# Nanobody design against an Okeania calcineurin-like phosphoesterase domain

The site on this calcineurin-like phosphoesterase domain-containing protein, from an unclassified Okeania, combines hydrophobic strand and loop side chains with a glycine-rich loop that offers mostly backbone. A binder has to cover the greasy surface while satisfying the polar groups beside it.

Target: MRIVMGHLPFYAVAPTKNKMGDVLAKADELITMLEKYNVHLYISGHHHAYFPGYKGNLKLLYSGALGSGPRTLIGSDLSPRNTLTVVDINLEENQSFYTTYDMNTLAVVDPQELPEKITGINGSVLREKEASLKSKIKS

Starting nanobody: QVQLQESGGGLVQAGGSLRLSCAASGSLSSITVLGWYRQAPGKQRELVAVILGSIINYADSVKGRFTISRDNAKNTVYLQMDSLRPEDTAVYYCNALDLLRRGAVYWGQGTQVTVSS

The predicted pose of the binder on its target:
Amino acid sequence: MRIVMGHLPFYAVAPTKNKMGDVLAKADELITMLEKYNVHLYISGHHHAYFPGYKGNLKLLYSGALGSGPRTLIGSDLSPRNTLTVVDINLEENQSFYTTYDMNTLAVVDPQELPEKITGINGSVLREKEASLKSKIKS
Amino acid sequence: QVQLQESGGGLVQAGGSLRLSCAASGSLSSITVLGWYRQAPGKQRELVAVILGSIINYADSVKGRFTISRDNAKNTVYLQMDSLRPEDTAVYYCNALDLLRRGAVYWGQGTQVTVSS
Repeated sequence: MRIVMGHLPFYAVAPTKNKMGDVLAKADELITMLEKYNVHLYISGHHHAYFPGYKGNLKLLYSGALGSGPRTLIGSDLSPRNTLTVVDINLEENQSFYTTYDMNTLAVVDPQELPEKITGINGSVLREKEASLKSKIKS
Repeated sequence: QVQLQESGGGLVQAGGSLRLSCAASGSLSSITVLGWYRQAPGKQRELVAVILGSIINYADSVKGRFTISRDNAKNTVYLQMDSLRPEDTAVYYCNALDLLRRGAVYWGQGTQVTVSS
């Protein structure tokens, strides 16, 4: 399984970061390249807003702010929250699952409260379907 | 069972320093986030700092003034608070989030920190 980490995301998810310079240029070209090399997951930061996204077959995990400066999501009324994401990997099935904690309340984030699609300056990212399969096992 | 016991709170003048300690009794997994939270009167509890192994993160309001550290041999987490301000006045809580035990959460009872102007 291949996982790529970068500072900048491909698509904007936070309103204050919805501009050139805060997203990767040539996002679609880079995503096509990562898919060609069987990259499973791209992890990014900078936007300080948790979002379990995908584009095509590529998972796009937006890492939230653990301690400082959390931001809202474009098109969401949810208050900003500090988050930590645990990624569980099943190598035999080539799958990954997220459990994301709100670090202010310590509750598990329910992915159904997040937008189904976020549209920014250079494209859109969809919320993963059933992105927290392990959340169904947890109370 | 995990129990957390805070100590080191008190009254201090603005610009002063305090060091909080939190001793953990019981077994914590190797993937346990230790942290400090605080609650001022009439406000919600807020994150101050967290530590997981070598990973450390701070709230913006305390960055550069507070330092979290851990002594694994003593199973103790510390918060060094320097350049204290009146707005740092709160009850400070030690917290443990055990990522392997389905996010089991443990809280200390809290220690009062009062910063006079």

Numbering is sequential along each chain, not by an antibody scheme. The structures and effects described here come from a computational model and have not been verified by experiment. Each trial makes swaps in the parent, the best design so far.

## CDR3 and its neighbours at the hydrophobic patch

Trial 1 is G103I+V105I. The binder's Gly103 grazes target Tyr101, and its Val105 rests on target Leu106. The swaps are predicted to spare affinity, and the parent stays. The isoleucines make the same contacts, so the added carbon appears to find nothing new to cover.

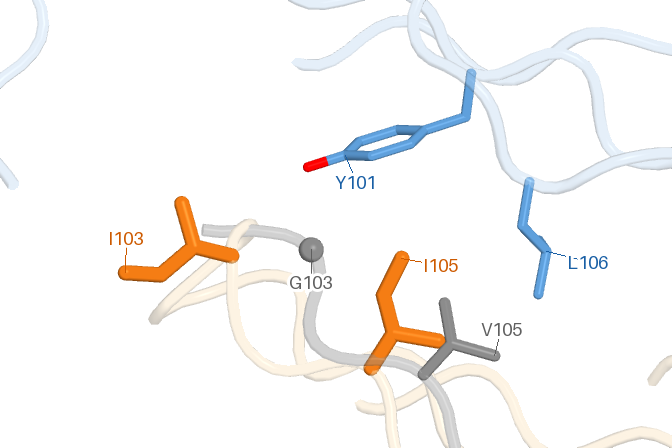
G103I+V105I beside target Tyr101 and Leu106, with old side chains in gray, new ones in orange and target residues in blue. Each close-up shows one of several predicted models, with close polar atoms joined by dashes; only those that persist from model to model count as bonds in the text.

Trial 2 is V33F+L97I. Val33 in CDR1 lightly touches target Leu84 and Met103, while Leu97 in CDR3 packs against target Tyr101 and Met103. Under these swaps, predicted binding is far worse. The model cannot place the binder reliably, so the new contacts are unknown. The ring may be too bulky, or isoleucine may branch too near the backbone.

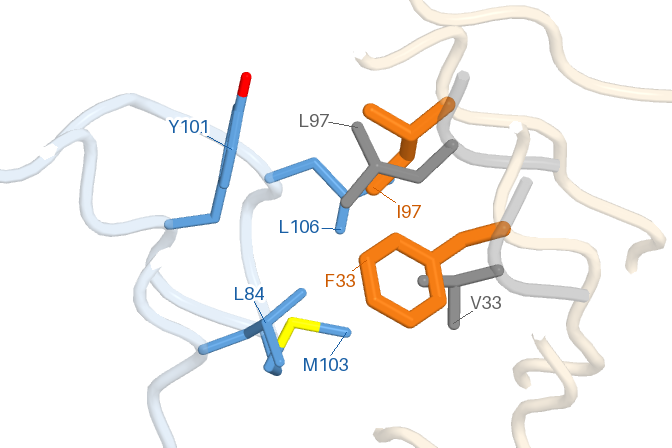
V33F+L97I with target Leu84, Tyr101, Met103 and Leu106.

Trial 3 is Y58L+L99Y. Tyr58 in CDR2 brushes target Gly67 and Ser68, and Leu99 nestles against target Leu84, Val86 and Tyr101. The model classifies the pair as affinity-reducing. Leu58 has no lasting contact, and Tyr99 packs against Val86 alone. A flat ring probably fits this patch less well than leucine, though the loss at 58 may also matter.

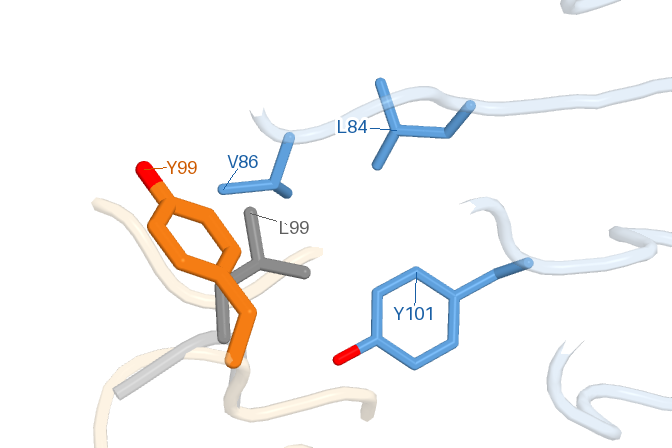
L99Y with target Leu84, Val86 and Tyr101.

Trial 4 is L97Y+G103R. Leu97 lies against target Tyr101 and Met103, and Gly103 skims the same tyrosine. Here the swaps sharply lower predicted binding. No dependable pose emerges. Both side chains grow beside the target's ring, so crowding is a plausible cause.

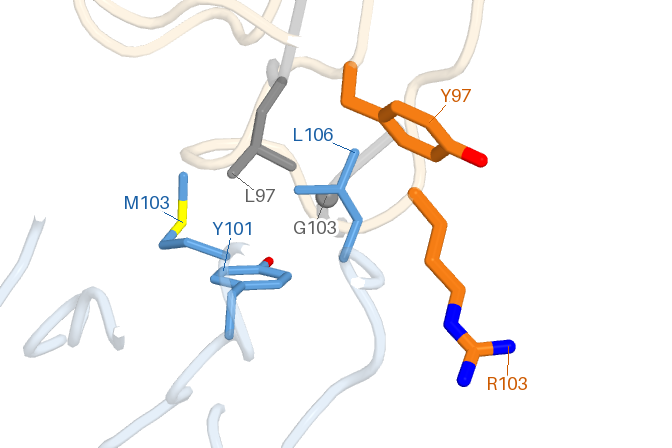
L97Y+G103R with target Tyr101, Met103 and Leu106.

Trial 5 is L97E+R102P, replacing the same leucine and Arg102, which just reaches target Tyr101. Our calculations indicate that the pair strongly disfavors complex formation. The binder's position is left uncertain. Burying a carboxylate on a hydrophobic surface is costly, and proline could also distort CDR3.

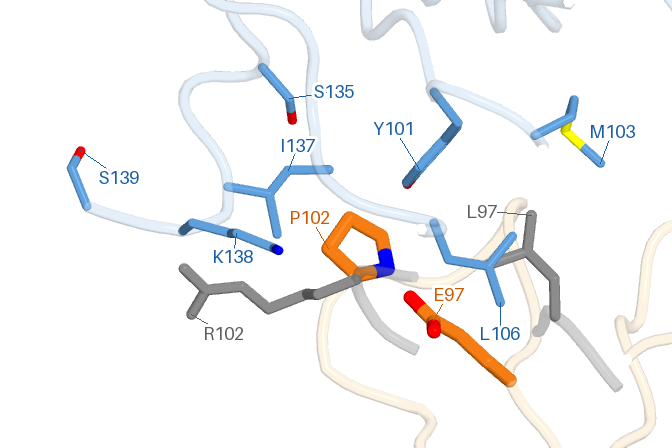
L97E+R102P with target Tyr101, Met103, Leu106 and the stretch around Ile137.

## The CDR3 tip and base, and CDR1

Trial 6 is L100N+R101Y. Neither Leu100 nor Arg101 of the binder keeps steady contact with the target. Following these swaps, the binder is predicted to bind more strongly, and this design becomes the parent. Asn100 remains clear of the target, while the binder's new Tyr101 grazes target Lys136. So light a contact hardly explains the gain. Removing a positive charge near that lysine might help, but neither swap is tested alone.

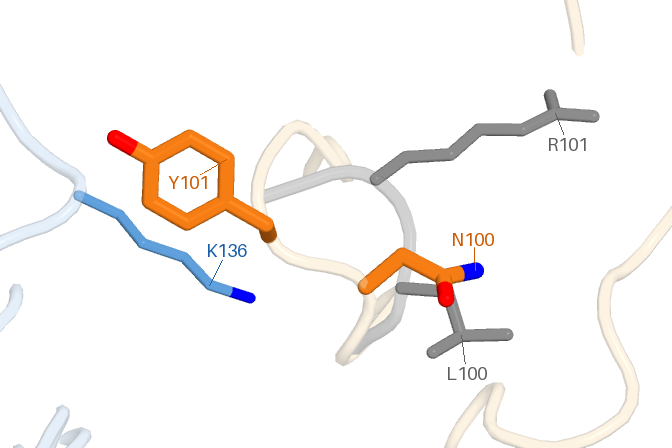
L100N+R101Y near target Lys136, with the old binder laid onto the new pose.

Trial 7 is N95K+N100D. Asn95, at the base of CDR3, lightly touches target Leu106, and Asn100 has no regular partner. The swaps severely compromise predicted affinity. No trustworthy pose results. A charge beside Leu106 is a possible cause, although the aspartate cannot be excluded.

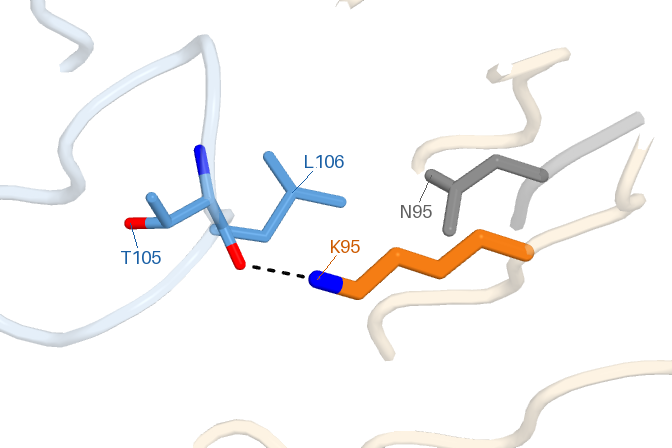
N95K with target Thr105 and Leu106.

Trial 8 is I31L+L97R. Ile31 in CDR1 makes no steady contact, whereas Leu97 sits on target Tyr101 and Met103. Under this pair, computed binding is much worse. The model finds no convincing placement. A long, charged arginine at a hydrophobic contact is a likelier cause than the conservative swap at 31.

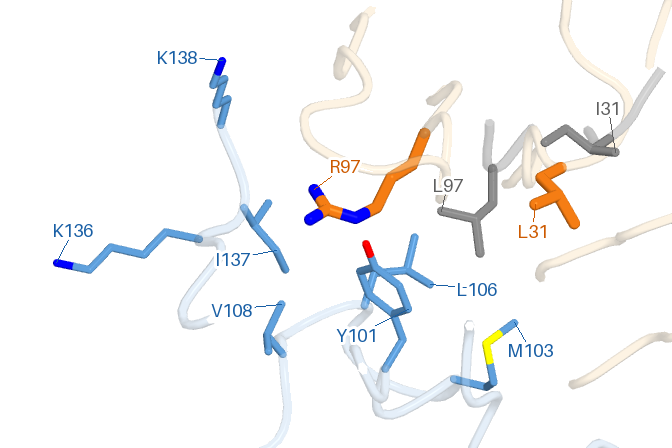
I31L+L97R with target residues including Tyr101, Met103 and Leu106.

Trial 9 is V33L+I56T. In this parent Val33 just reaches target Leu84, and Ile56 in CDR2 stays off the target. The pair is classed as affinity-enhancing in the prediction and becomes the parent, retaining L100N+R101Y. Leu33 lightly touches both Leu84 and Met103, while Thr56 has no steady contact. Elsewhere, the binder's Asn57 stops packing against target Gly67, and its Leu97 against target Met103. Leucine's longer reach may fill the space better, but the contacts do not clearly explain the gain or separate the swaps.

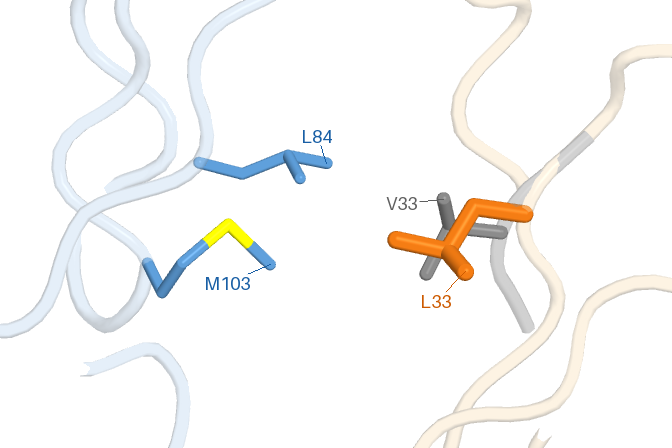
V33L with target Leu84 and Met103.

## The hydrophobic patch and the glycine-rich loop

Trial 10 is L97Q+D98R. Leu97 now packs against target Tyr101, which Asp98 also brushes. Here the swaps greatly lower modelled binding. The pose becomes unreliable. Glutamine brings a polar amide to a hydrophobic contact, and the charge reversal next door may add to the cost.

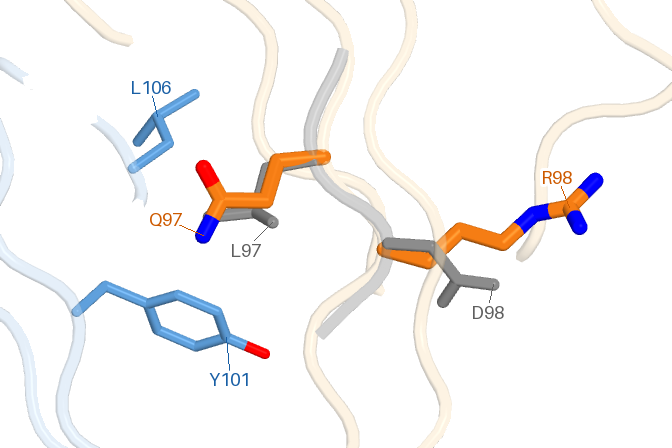
L97Q+D98R with target Tyr101 and Leu106, the variant laid onto the earlier design's pose.

Trial 11 is V50M+L97N. Val50 in CDR2 grazes target Leu66 and Met103, and Leu97 rests on target Tyr101. Our calculations indicate that these swaps heavily disfavor the complex. Met50 packs against Leu66 and Met103, but Asn97 only skims Tyr101 and Leu106, and the binder's Asn57 loses its hydrogen bond to the target's Gly67 backbone. The extra packing at 50 apparently cannot offset these losses, and might itself shift the binder.

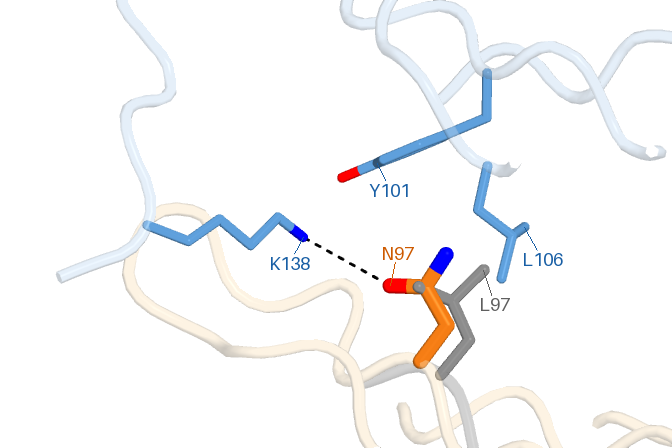
L97N with target Tyr101, Leu106 and Lys138.

Trial 12 is L33Y+N95D. Leu33 lightly touches target Leu84 and Met103, as Asn95 does target Leu106. Following these swaps, the binder is expected to bind far more weakly. The model settles on no clear pose. Either a bulky ring at 33 or a charge at 95 could be responsible, in line with trials 2 and 7.

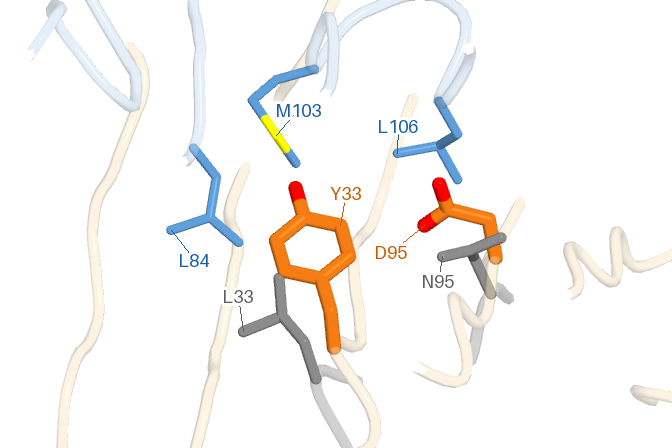
L33Y+N95D with target Leu84, Met103 and Leu106.

Trial 13 is Y58F+Y101F. The binder's Tyr58 brushes target Gly67, and its Tyr101 brushes target Asp88 and Ile137. The swaps leave predicted affinity about the same, so the parent stays. Phe58 grazes Gly67 and Ser68, Phe101 packs against target Lys136, and the binder's Asp60 gains a backbone-to-backbone hydrogen bond with Gly67. Neither hydroxyl seems essential.

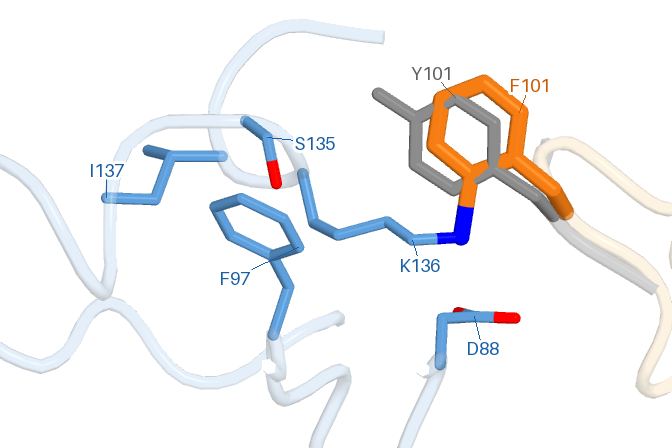
Y101F with target residues including Asp88, Lys136 and Ile137.

Trial 14 is L33F+Y58H. Leu33 is in light contact with target Leu84 and Met103, and Tyr58 with target Gly67. Under these swaps, predicted binding is far worse. Phe33 packs against target Leu66 and Leu84, but His58 has no steady contact and the Asn57 hydrogen bond to Gly67 disappears. The ring at 33 may wedge the binder away from the loop, or histidine may support CDR2 poorly.

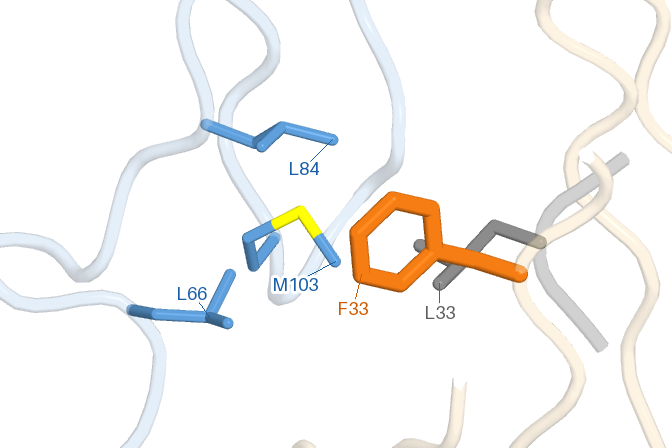
L33F with target Leu66, Leu84 and Met103.

Trial 15 is Y58P+L97I. Tyr58 skims target Gly67, and Leu97 lies against target Tyr101. The model classifies the pair as strongly affinity-reducing. Pro58 still grazes Gly67, and Ile97 packs against Tyr101 and Leu106. However, the binder's Tyr37 loses its packing with target Asn104, and the Asn57 hydrogen bond is lost again. Proline may distort the CDR2 backbone, or isoleucine may reseat the binder.

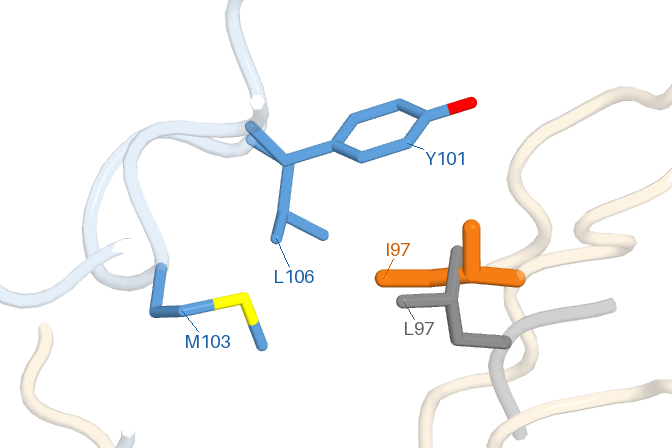
L97I with target Tyr101, Met103 and Leu106.

## The assembled interface

The best design is that of trial 9, carrying V33L+I56T+L100N+R101Y. It is predicted to bind far better than the starting nanobody, with moderate confidence in the modelled interface.

Final nanobody: QVQLQESGGGLVQAGGSLRLSCAASGSLSSITLLGWYRQAPGKQRELVAVILGSITNYADSVKGRFTISRDNAKNTVYLQMDSLRPEDTAVYYCNALDLNYRGAVYWGQGTQVTVSS

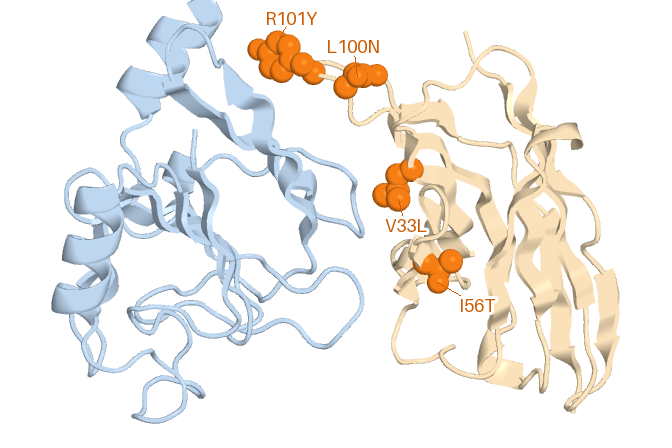
The final complex, with the target in pale blue, the binder in pale orange and side chains that differ from the start as orange spheres.

## What this target wants

The predictions favor binder leucines on the hydrophobic patch: Leu97 against target Tyr101, and Leu99 against target Leu84 and Val86. Every design replacing Leu97 fares far worse, even with isoleucine, although each carries a second swap.

The binder's framework, never varied here, covers the adjoining target loop. Tyr37 hydrogen-bonds to the Met103 backbone and packs against Asn104 and Leu106, Leu47 bonds through its backbone to Asn104, and Trp107 rests on Leu106. The glycine-rich loop is met by polar binder residues: Asn57 packs against Leu66 and bonds to the Gly67 backbone, while Asp60 lies against Ser68 and bonds to the Gly69 backbone.

Around these contacts, the predictions favor an aliphatic side chain at binder position 33, a neutral one at 95, and tyrosine or phenylalanine at 58 and 101. With the caveat that all swaps come in pairs, they argue against rings at 33 or 99, charge at 95 or 97, and extra packing that comes at the cost of the Asn57 hydrogen bond.